Designing a minibinder against a C1q domain-containing protein

The target is a C1q domain-containing protein from Kitasatospora, possibly one domain of a longer chain.

Target sequence: MSKLTPMSRLPYPEATDPADLPKHLQSLATELDSRTVLRFDDSASRDQAITQPVTGMVAHVKNRGHTTYDGIAWVPLFDQPLAIYLQTTAQSIPSGGTSQLTWPAPQFDTHGGYKSATPTRYTPVMSGHYLVTAQISFSVNPNGGRVVNLLKNGTAGFGQAAHAAIPGTAYNTTVVATGVIYLNGVGDFIEIQVAQNSGSTIATVAPGADSSTKLTVLRVHS

The site spans a short helix, several strands and their neighboring loops, mixing charged residues, nonpolar side chains and exposed backbone. An 84-residue minibinder meets it mainly through two helices.

Starting binder: SKEERMKKILKIYKRNLYHAAEFMKQSGDFKQGLENIDYYRQHFLWPLEDIYPQDSPEYKKFKKLINKVAEERKKELEEFKKKQ

The two are predicted to dock like this:
Amino acid sequence: MSKLTPMSRLPYPEATDPADLPKHLQSLATELDSRTVLRFDDSASRDQAITQPVTGMVAHVKNRGHTTYDGIAWVPLFDQPLAIYLQTTAQSIPSGGTSQLTWPAPQFDTHGGYKSATPTRYTPVMSGHYLVTAQISFSVNPNGGRVVNLLKNGTAGFGQAAHAAIPGTAYNTTVVATGVIYLNGVGDFIEIQVAQNSGSTIATVAPGADSSTKLTVLRVHS
Amino acid sequence: SKEERMKKILKIYKRNLYHAAEFMKQSGDFKQGLENIDYYRQHFLWPLEDIYPQDSPEYKKFKKLINKVAEERKKELEEFKKKQ
Repeated sequence: MSKLTPMSRLPYPEATDPADLPKHLQSLATELDSRTVLRFDDSASRDQAITQPVTGMVAHVKNRGHTTYDGIAWVPLFDQPLAIYLQTTAQSIPSGGTSQLTWPAPQFDTHGGYKSATPTRYTPVMSGHYLVTAQISFSVNPNGGRVVNLLKNGTAGFGQAAHAAIPGTAYNTTVVATGVIYLNGVGDFIEIQVAQNSGSTIATVAPGADSSTKLTVLRVHS
Repeated sequence: SKEERMKKILKIYKRNLYHAAEFMKQSGDFKQGLENIDYYRQHFLWPLEDIYPQDSPEYKKFKKLINKVAEERKKELEEFKKKQ
């Protein structure tokens, strides 16, 4: 009877085993066949070849990357939440004080962190450190300044951008704030807070091409 | 379970498609709206392929549903565009 290696439990013959090299090679090859990282042109080929996947198997699928079997189903080896939001309706921002920005449905939301009942919030379902970038475009007004704050849980700032309005009558003032924050995945949320002091109510610019008011959220670390 | 995972994925998918259609209606950017619908459909076919083998009855059922929802949203947008 062949023995097994202590860690990978791969079969090898002992000196007292029958001298049957084809049988020993077949035993080793058969065991290795389920323990290597396999490569496939598509998921159909992966599933056709691997009819009884084992937890921890890794299979590379062309144009998808590495997938791993978790005991129930295949999943991408890298599967980080990504959300991208655009304002679709201009939002009026009073002069003085602060305003939380509202977001409509996401342009993209891989893990479902947006709820229409709380349109100011992104509430991720996976804990970790999130990179948050808010591009806020304020309609043309040459007076005063514009401030964008990234808030955790309504009060805790984790990124700010501020600068003077663009002079003249030709250009919107666009302000970009970015920051990284830990969110616990069970209730922590972020919001985008703005302020301006032009002396008049200013609308955000939405909808629009690349200069529109936009929020991007990506989980970057555990 | 596979079914629980697929239900969560479909909920996110249907919500994203609803919102893509609303984005197009509000912005008037019909080309981008239609492209977003196709993008979401493809993006959500990949998890379906990971959960269910392509020759399974579950895969065939859910693929038809994913495609049907996308087509319904496209028709809704095309009809909205005609009324403008």

All structures here are computed, and every effect on binding is a judgment from the modelled interface, not a measurement. Each mutant is built on, and compared with, the current lead, which at first is the starting binder. Mutations always refer to the binder.

1. Q: Binder D50, in helix 2, forms salt bridges with target R46 and R64, and packs against and backbone-bonds to target W74. What does D50N do?

A: It is predicted to improve binding and becomes the current lead. N50 keeps the W74 contacts and hydrogen-bonds to target R46. Target R64 now pairs with binder E49, and binder W46 gains packing on target V61 and T67. A neutral amide may let these neighbors settle more favorably.

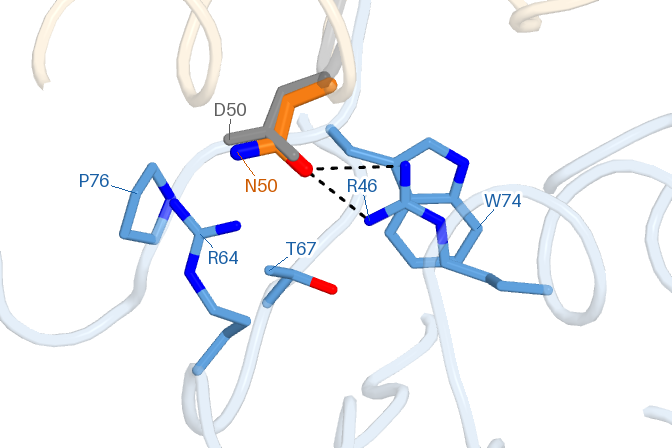
D50N near target R46, R64 and W74, with the old side chain gray, the new one orange and target residues blue. Here and below, any dashes link polar atoms that lie close in one sampled model; the text follows the consensus of the predictions, so the two can differ.

2. Q: Binder F23, in helix 1, rests on target L86, T88 and G208, while N50 bonds to target R46. How does F23L with N50D fare?

A: Predicted affinity falls. L23 reaches only target L86. D50 regains its salt bridges, but binder W46 leaves target V61 and T67. Either mutation could be responsible, though the result agrees with mutant 1 that salt bridges need not be an advantage here.

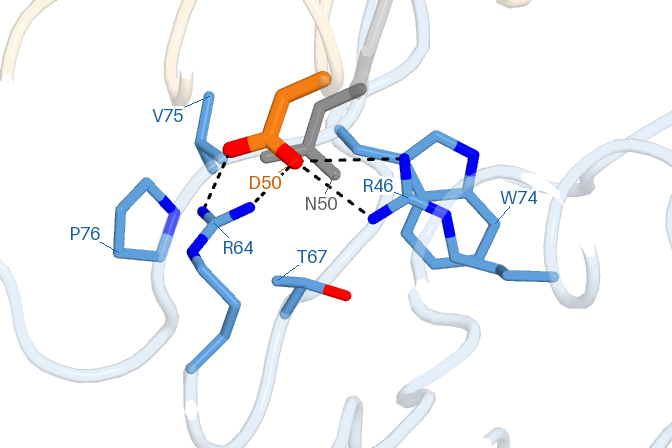
N50D beside target R46, R64 and W74.

3. Q: In helix 1, N16 bonds to the target D109 backbone and H19 packs on target A105, P106 and Y114; P47, in helix 2, has no lasting contact. What follows from N16L, H19N and P47R?

A: This mutant is predicted to bind more tightly and becomes the current lead. L16 lies against target D109, T110 and G112, while N19 keeps P106 and Y114 and bonds to the Y114 backbone. R47 forms a salt bridge with target D79 and a hydrogen bond to H111. Replacing proline may also steady the helix, but the credit cannot be divided.

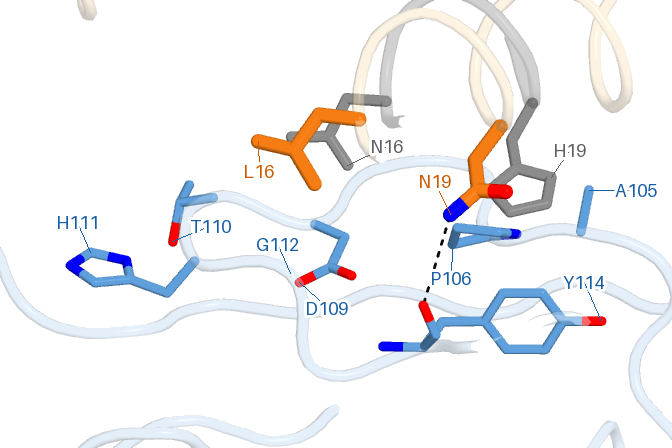
H19N and N16L near target P106, D109, T110 and Y114.

4. Q: L16 packs on target D109, T110 and G112, and Q26, also in helix 1, bonds to target T88 and touches P104. What about L16Q with Q26N?

A: The pair is predicted to stabilize the complex and is carried into the current lead. Q16 hydrogen-bonds to the backbone of target D109 and T110, N26 only grazes the target, and binder Y39 gains target T110. An amide plausibly suits exposed loop backbone, although neither mutation is tested alone.

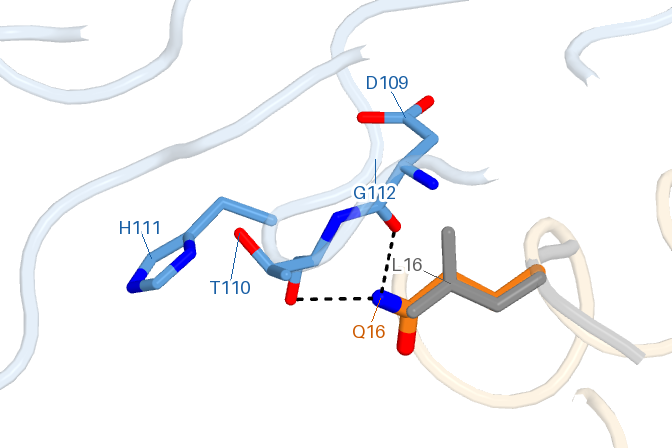
L16Q against target D109 through G112.

5. Q: R5, in helix 1, pairs with target D70 and packs on I72; loop residue P53 skims target D47. What is the effect of R5L with P53K?

A: Predicted binding is essentially unchanged, so the current lead stays. L5 merely brushes target A73, K53 packs on target D47, and binder R47 loses target D79 and H111. The lost salt bridges may be dispensable, or offset by new packing.

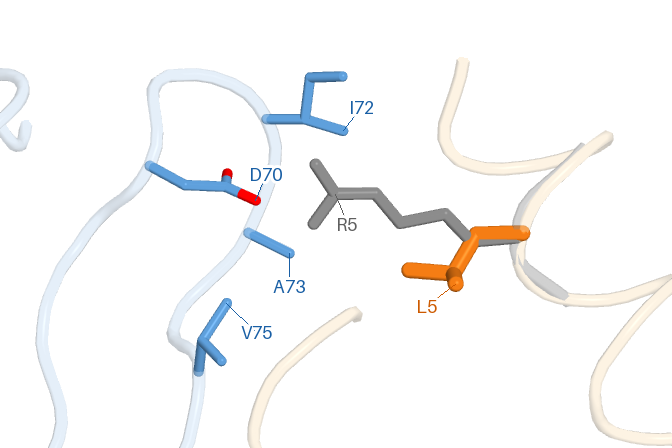
R5L near target D70, I72 and A73.

6. Q: In helix 1, Y18 brushes target S116, and F23 now covers target L86, T88, P106 and Q107. How do Y18Q and F23I compare?

A: Predicted affinity falls sharply. Q18 has no stable contact, and I23 lies on target A105, P106 and Q107 without reaching L86 or T88. Binder R47 also loses its partners. A short, branched side chain probably cannot span the patch as the ring does, though Y18Q may contribute.

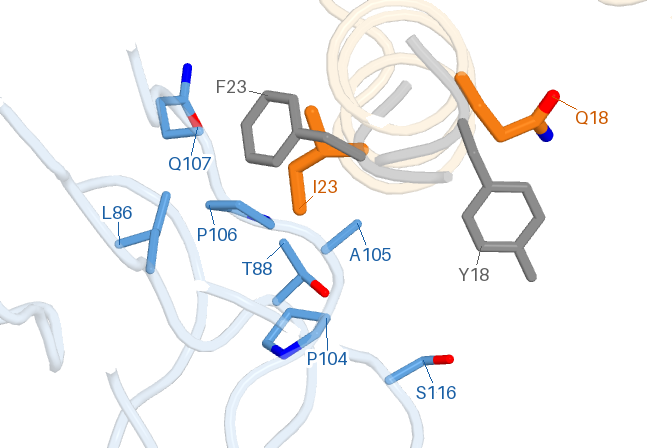
F23I and Y18Q near target L86, T88, P106 and S116.

7. Q: K2 and R5, early in helix 1, touch target I72, R5 also pairs with target D70, and F23 covers its patch around target L86. What happens with K2R, R5Q and F23N?

A: They are predicted to destabilize the complex greatly. R2 scarcely meets target I72, Q5 disengages, and N23 packs on target A105 and bonds to its backbone. Since mutant 5 tolerates losing R5, the missing aromatic ring is a likelier cause.

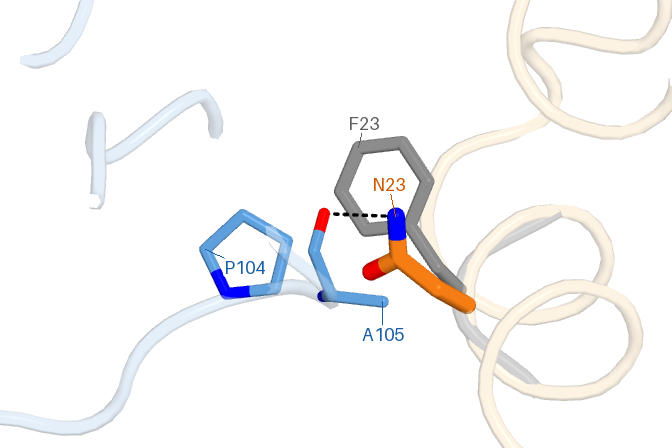
F23N near target P104 and A105, with the old binder overlaid on the new pose.

8. Q: Q16 bonds to the backbone of target D109 and T110, and I51, in helix 2, packs on target A73. Where do Q16M and I51Y lead?

A: Predicted binding stays about level, and neither is kept. M16 packs on target T110, H111 and G112, while Y51 remains on A73. Packing at position 16 may substitute for hydrogen bonds, so glutamine does not appear essential.

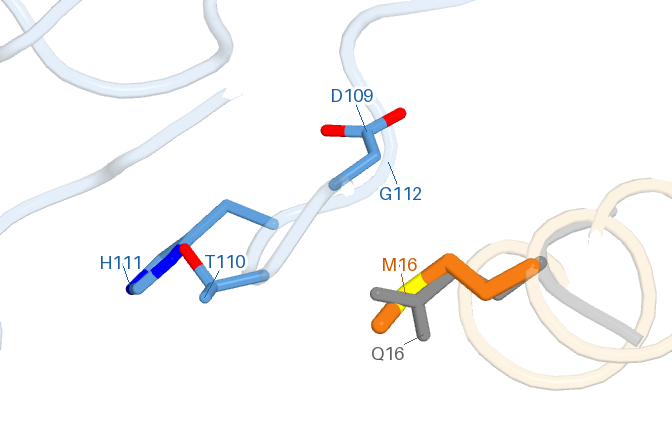
Q16M beside target D109 through G112.

9. Q: F23 spans target L86, T88, P106 and Q107, whereas Q42, in helix 2, hardly reaches target R64. What do F23D and Q42L do?

A: The mutant is predicted to bind more weakly. D23 retains only target P106, and L42 is as peripheral as before. A small, charged side chain on a partly nonpolar patch is the probable cost.

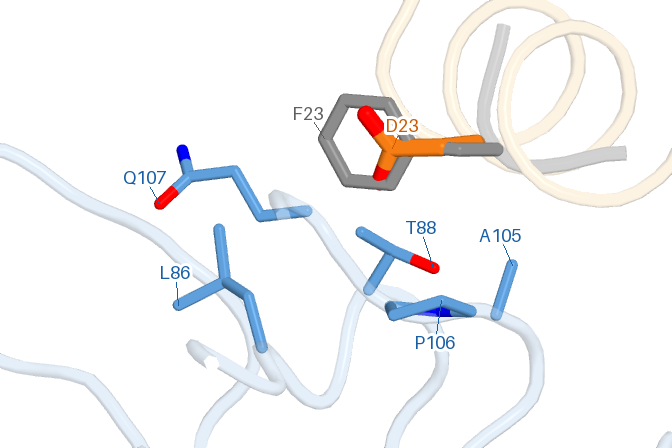
F23D near target L86, T88, P106 and Q107.

10. Q: Binder W46, in helix 2, packs on target V61, R64, T67 and P76. What does W46E do?

A: Predicted affinity holds roughly steady, and the current lead is retained. E46 touches only target R64. Attraction to that arginine might compensate, though no salt bridge appears; alternatively, the tryptophan's broad packing contributes less than it seems to.

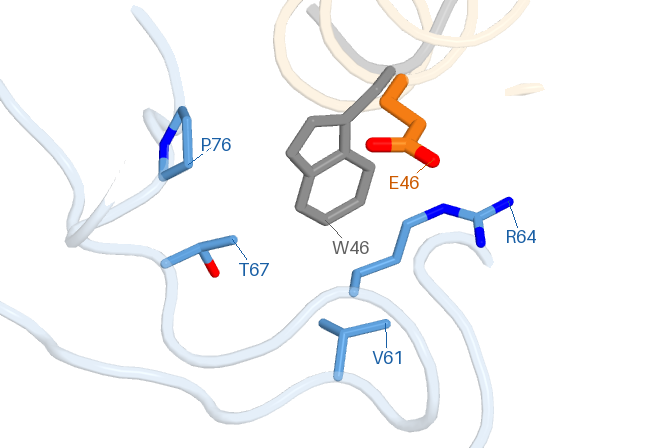
W46E among target V61, R64, T67 and P76.

11. Q: In helix 2, Y40 packs on target F108 and D109 and bonds to the D109 backbone, while H43 bonds to target D79. How does Y40N with H43K fare?

A: It is predicted to impair binding severely. N40 makes no lasting contact, although K43 forms a salt bridge with target D79 and touches T110. Binder N19 also leaves target Y114. Losing the tyrosine's aromatic packing plausibly outweighs the new charge pair, but lysine may carry its own cost.

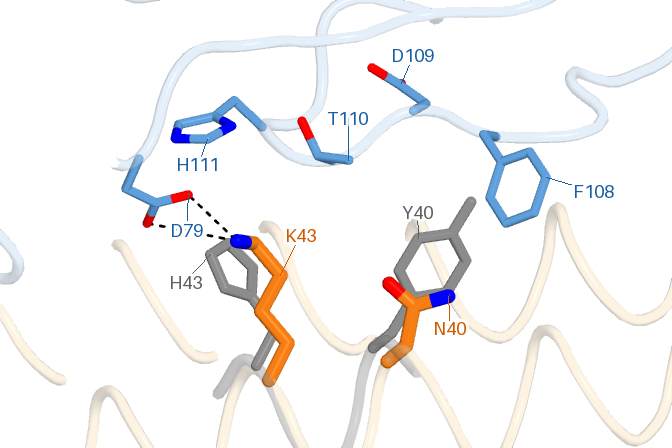
H43K and Y40N near target D79, F108, D109 and T110.

12. Q: R5 pairs with target D70 and rests on I72. What comes of R5K?

A: Predicted binding is about the same, and the mutation is not adopted. K5 preserves those contacts and adds target A73, as might be expected from another long, positive side chain.

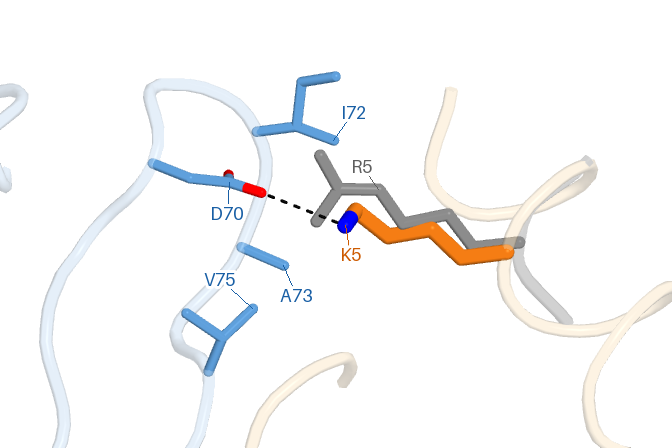
R5K beside target D70, I72 and A73.

13. Q: N19 bonds to the target Y114 backbone, F23 reaches target L86 and T88, and H43 bonds to target D79. What about N19D, F23Y and H43K?

A: Predicted binding is reduced. D19 keeps only target P106, and Y23 bonds to Q107 but leaves L86 and T88. K43 engages target D79, T110 and H111, while binder R47 loses D79 and H111. The lysine may displace the arginine, and tyrosine's hydroxyl may shift the ring; neither effect is isolated.

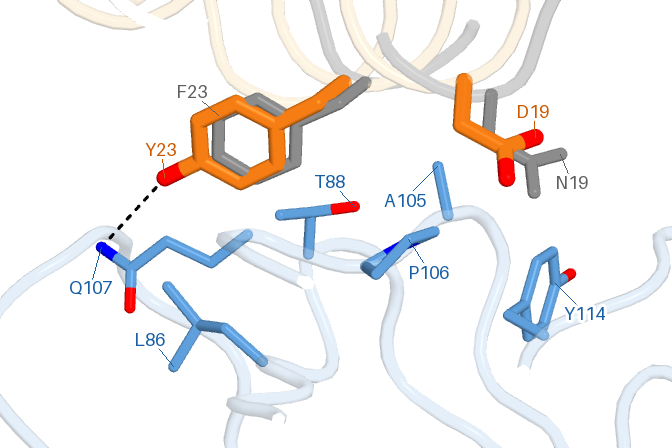
F23Y and N19D near target L86, T88, Q107 and Y114.

14. Q: S1, at the binder's tip, grazes target I72, and E22, in helix 1, grazes target A105. What follows from S1N and E22P?

A: They are predicted to destabilize the complex. N1 remains marginal and P22 packs on target A105, but binder N19 loses its bond to target Y114 and binder R47 its salt bridge. Proline lacks a backbone NH and may distort the helix.

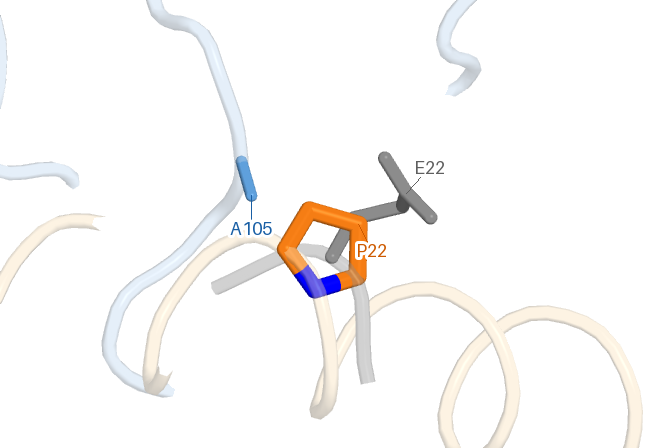
E22P beside target A105.

15. Q: R5 pairs with target D70, Q16 bonds to target D109 and T110, and Y40 packs on target F108. What do R5K, Q16R and Y40K do together?

A: Predicted affinity drops steeply. The binder cannot be placed reliably, so contacts offer no explanation. R5K alone is neutral, which points toward Q16R, Y40K or both.

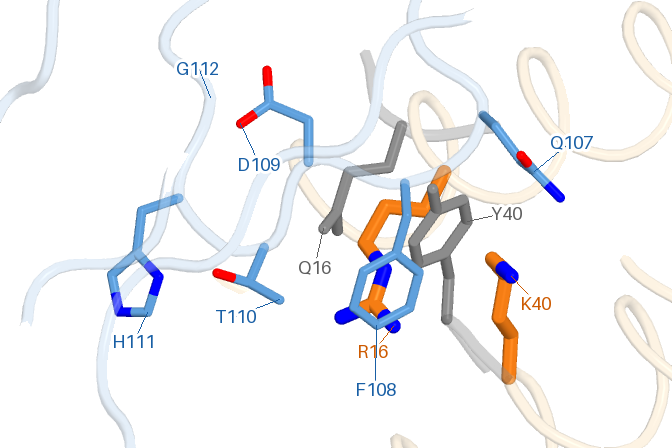
Q16R and Y40K near target F108, D109 and T110.

16. Q: F23 covers target L86, T88, P106 and Q107, and binder W46 covers target V61, R64, T67 and P76. How does F23L with W46Q fare?

A: It is predicted to bind far more weakly. L23 only skims target L86 and Q107, and Q46 keeps just R64. Because W46E is tolerated, F23L is the stronger suspect, although glutamine lacks glutamate's charge and is not tested alone.

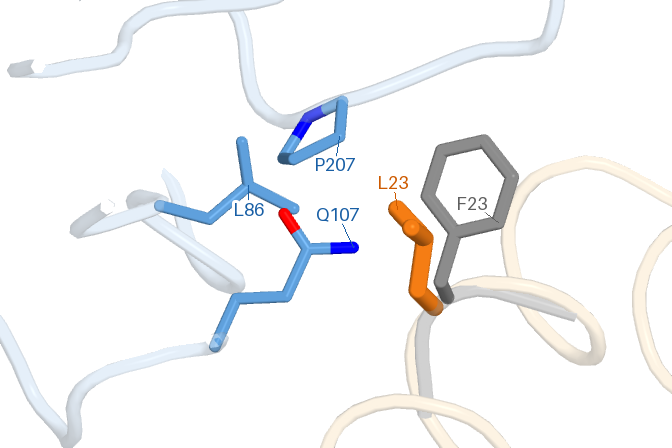
F23L near target L86, Q107 and P207, with the old binder overlaid on the new pose.

17. Q: E49, in helix 2, packs on and bonds to target S43, and its backbone bonds to target R46. What does E49S do?

A: It is predicted to impair binding. S49 keeps the hydrogen bonds but loses the packing, and binder R47 parts from target D79 and H111. Glutamate's length, or its charge near the target's arginines, may help seat helix 2.

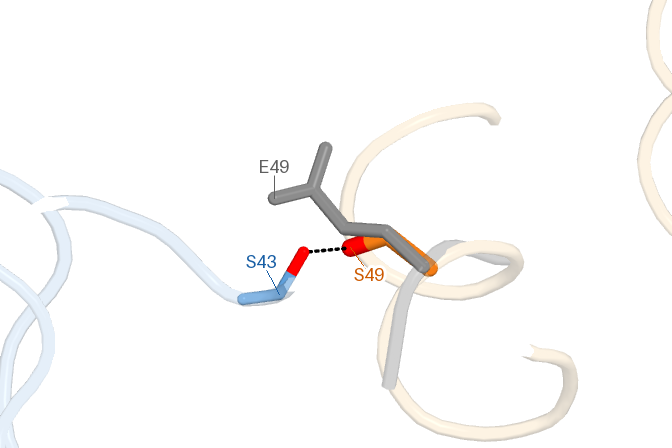
E49S beside target S43.

The best design is mutant 4, predicted to bind far more tightly than the start, with a confidently modelled interface. It carries N16Q, H19N, Q26N, P47R and D50N.

Final binder: SKEERMKKILKIYKRQLYNAAEFMKNSGDFKQGLENIDYYRQHFLWRLENIYPQDSPEYKKFKKLINKVAEERKKELEEFKKKQ

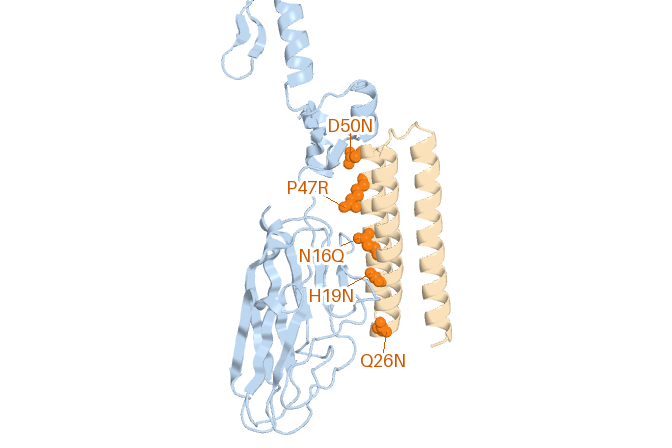
The final complex, with the target pale blue, the binder pale orange and side chains that differ from the start as orange spheres.

The predictions favor phenylalanine at binder position 23, spanning target L86, T88, P106 and Q107, and tyrosine at 40, against target F108 and D109. Every mutant replacing either has lower predicted affinity, though each carries other mutations too. Single mutations support neutral asparagine over aspartate at 50, beside target R46 and W74, and glutamate over serine at 49, beside target S43.

With less certainty, the predictions favor glutamine or methionine at 16 and asparagine at 19 along the target's loop backbone, and arginine at 47 toward target D79. Binder positions 5, 46 and 51 appear more forgiving. They argue against smaller or more polar side chains at 23 and 40, proline within helix 1, and trading aromatic packing for a salt bridge.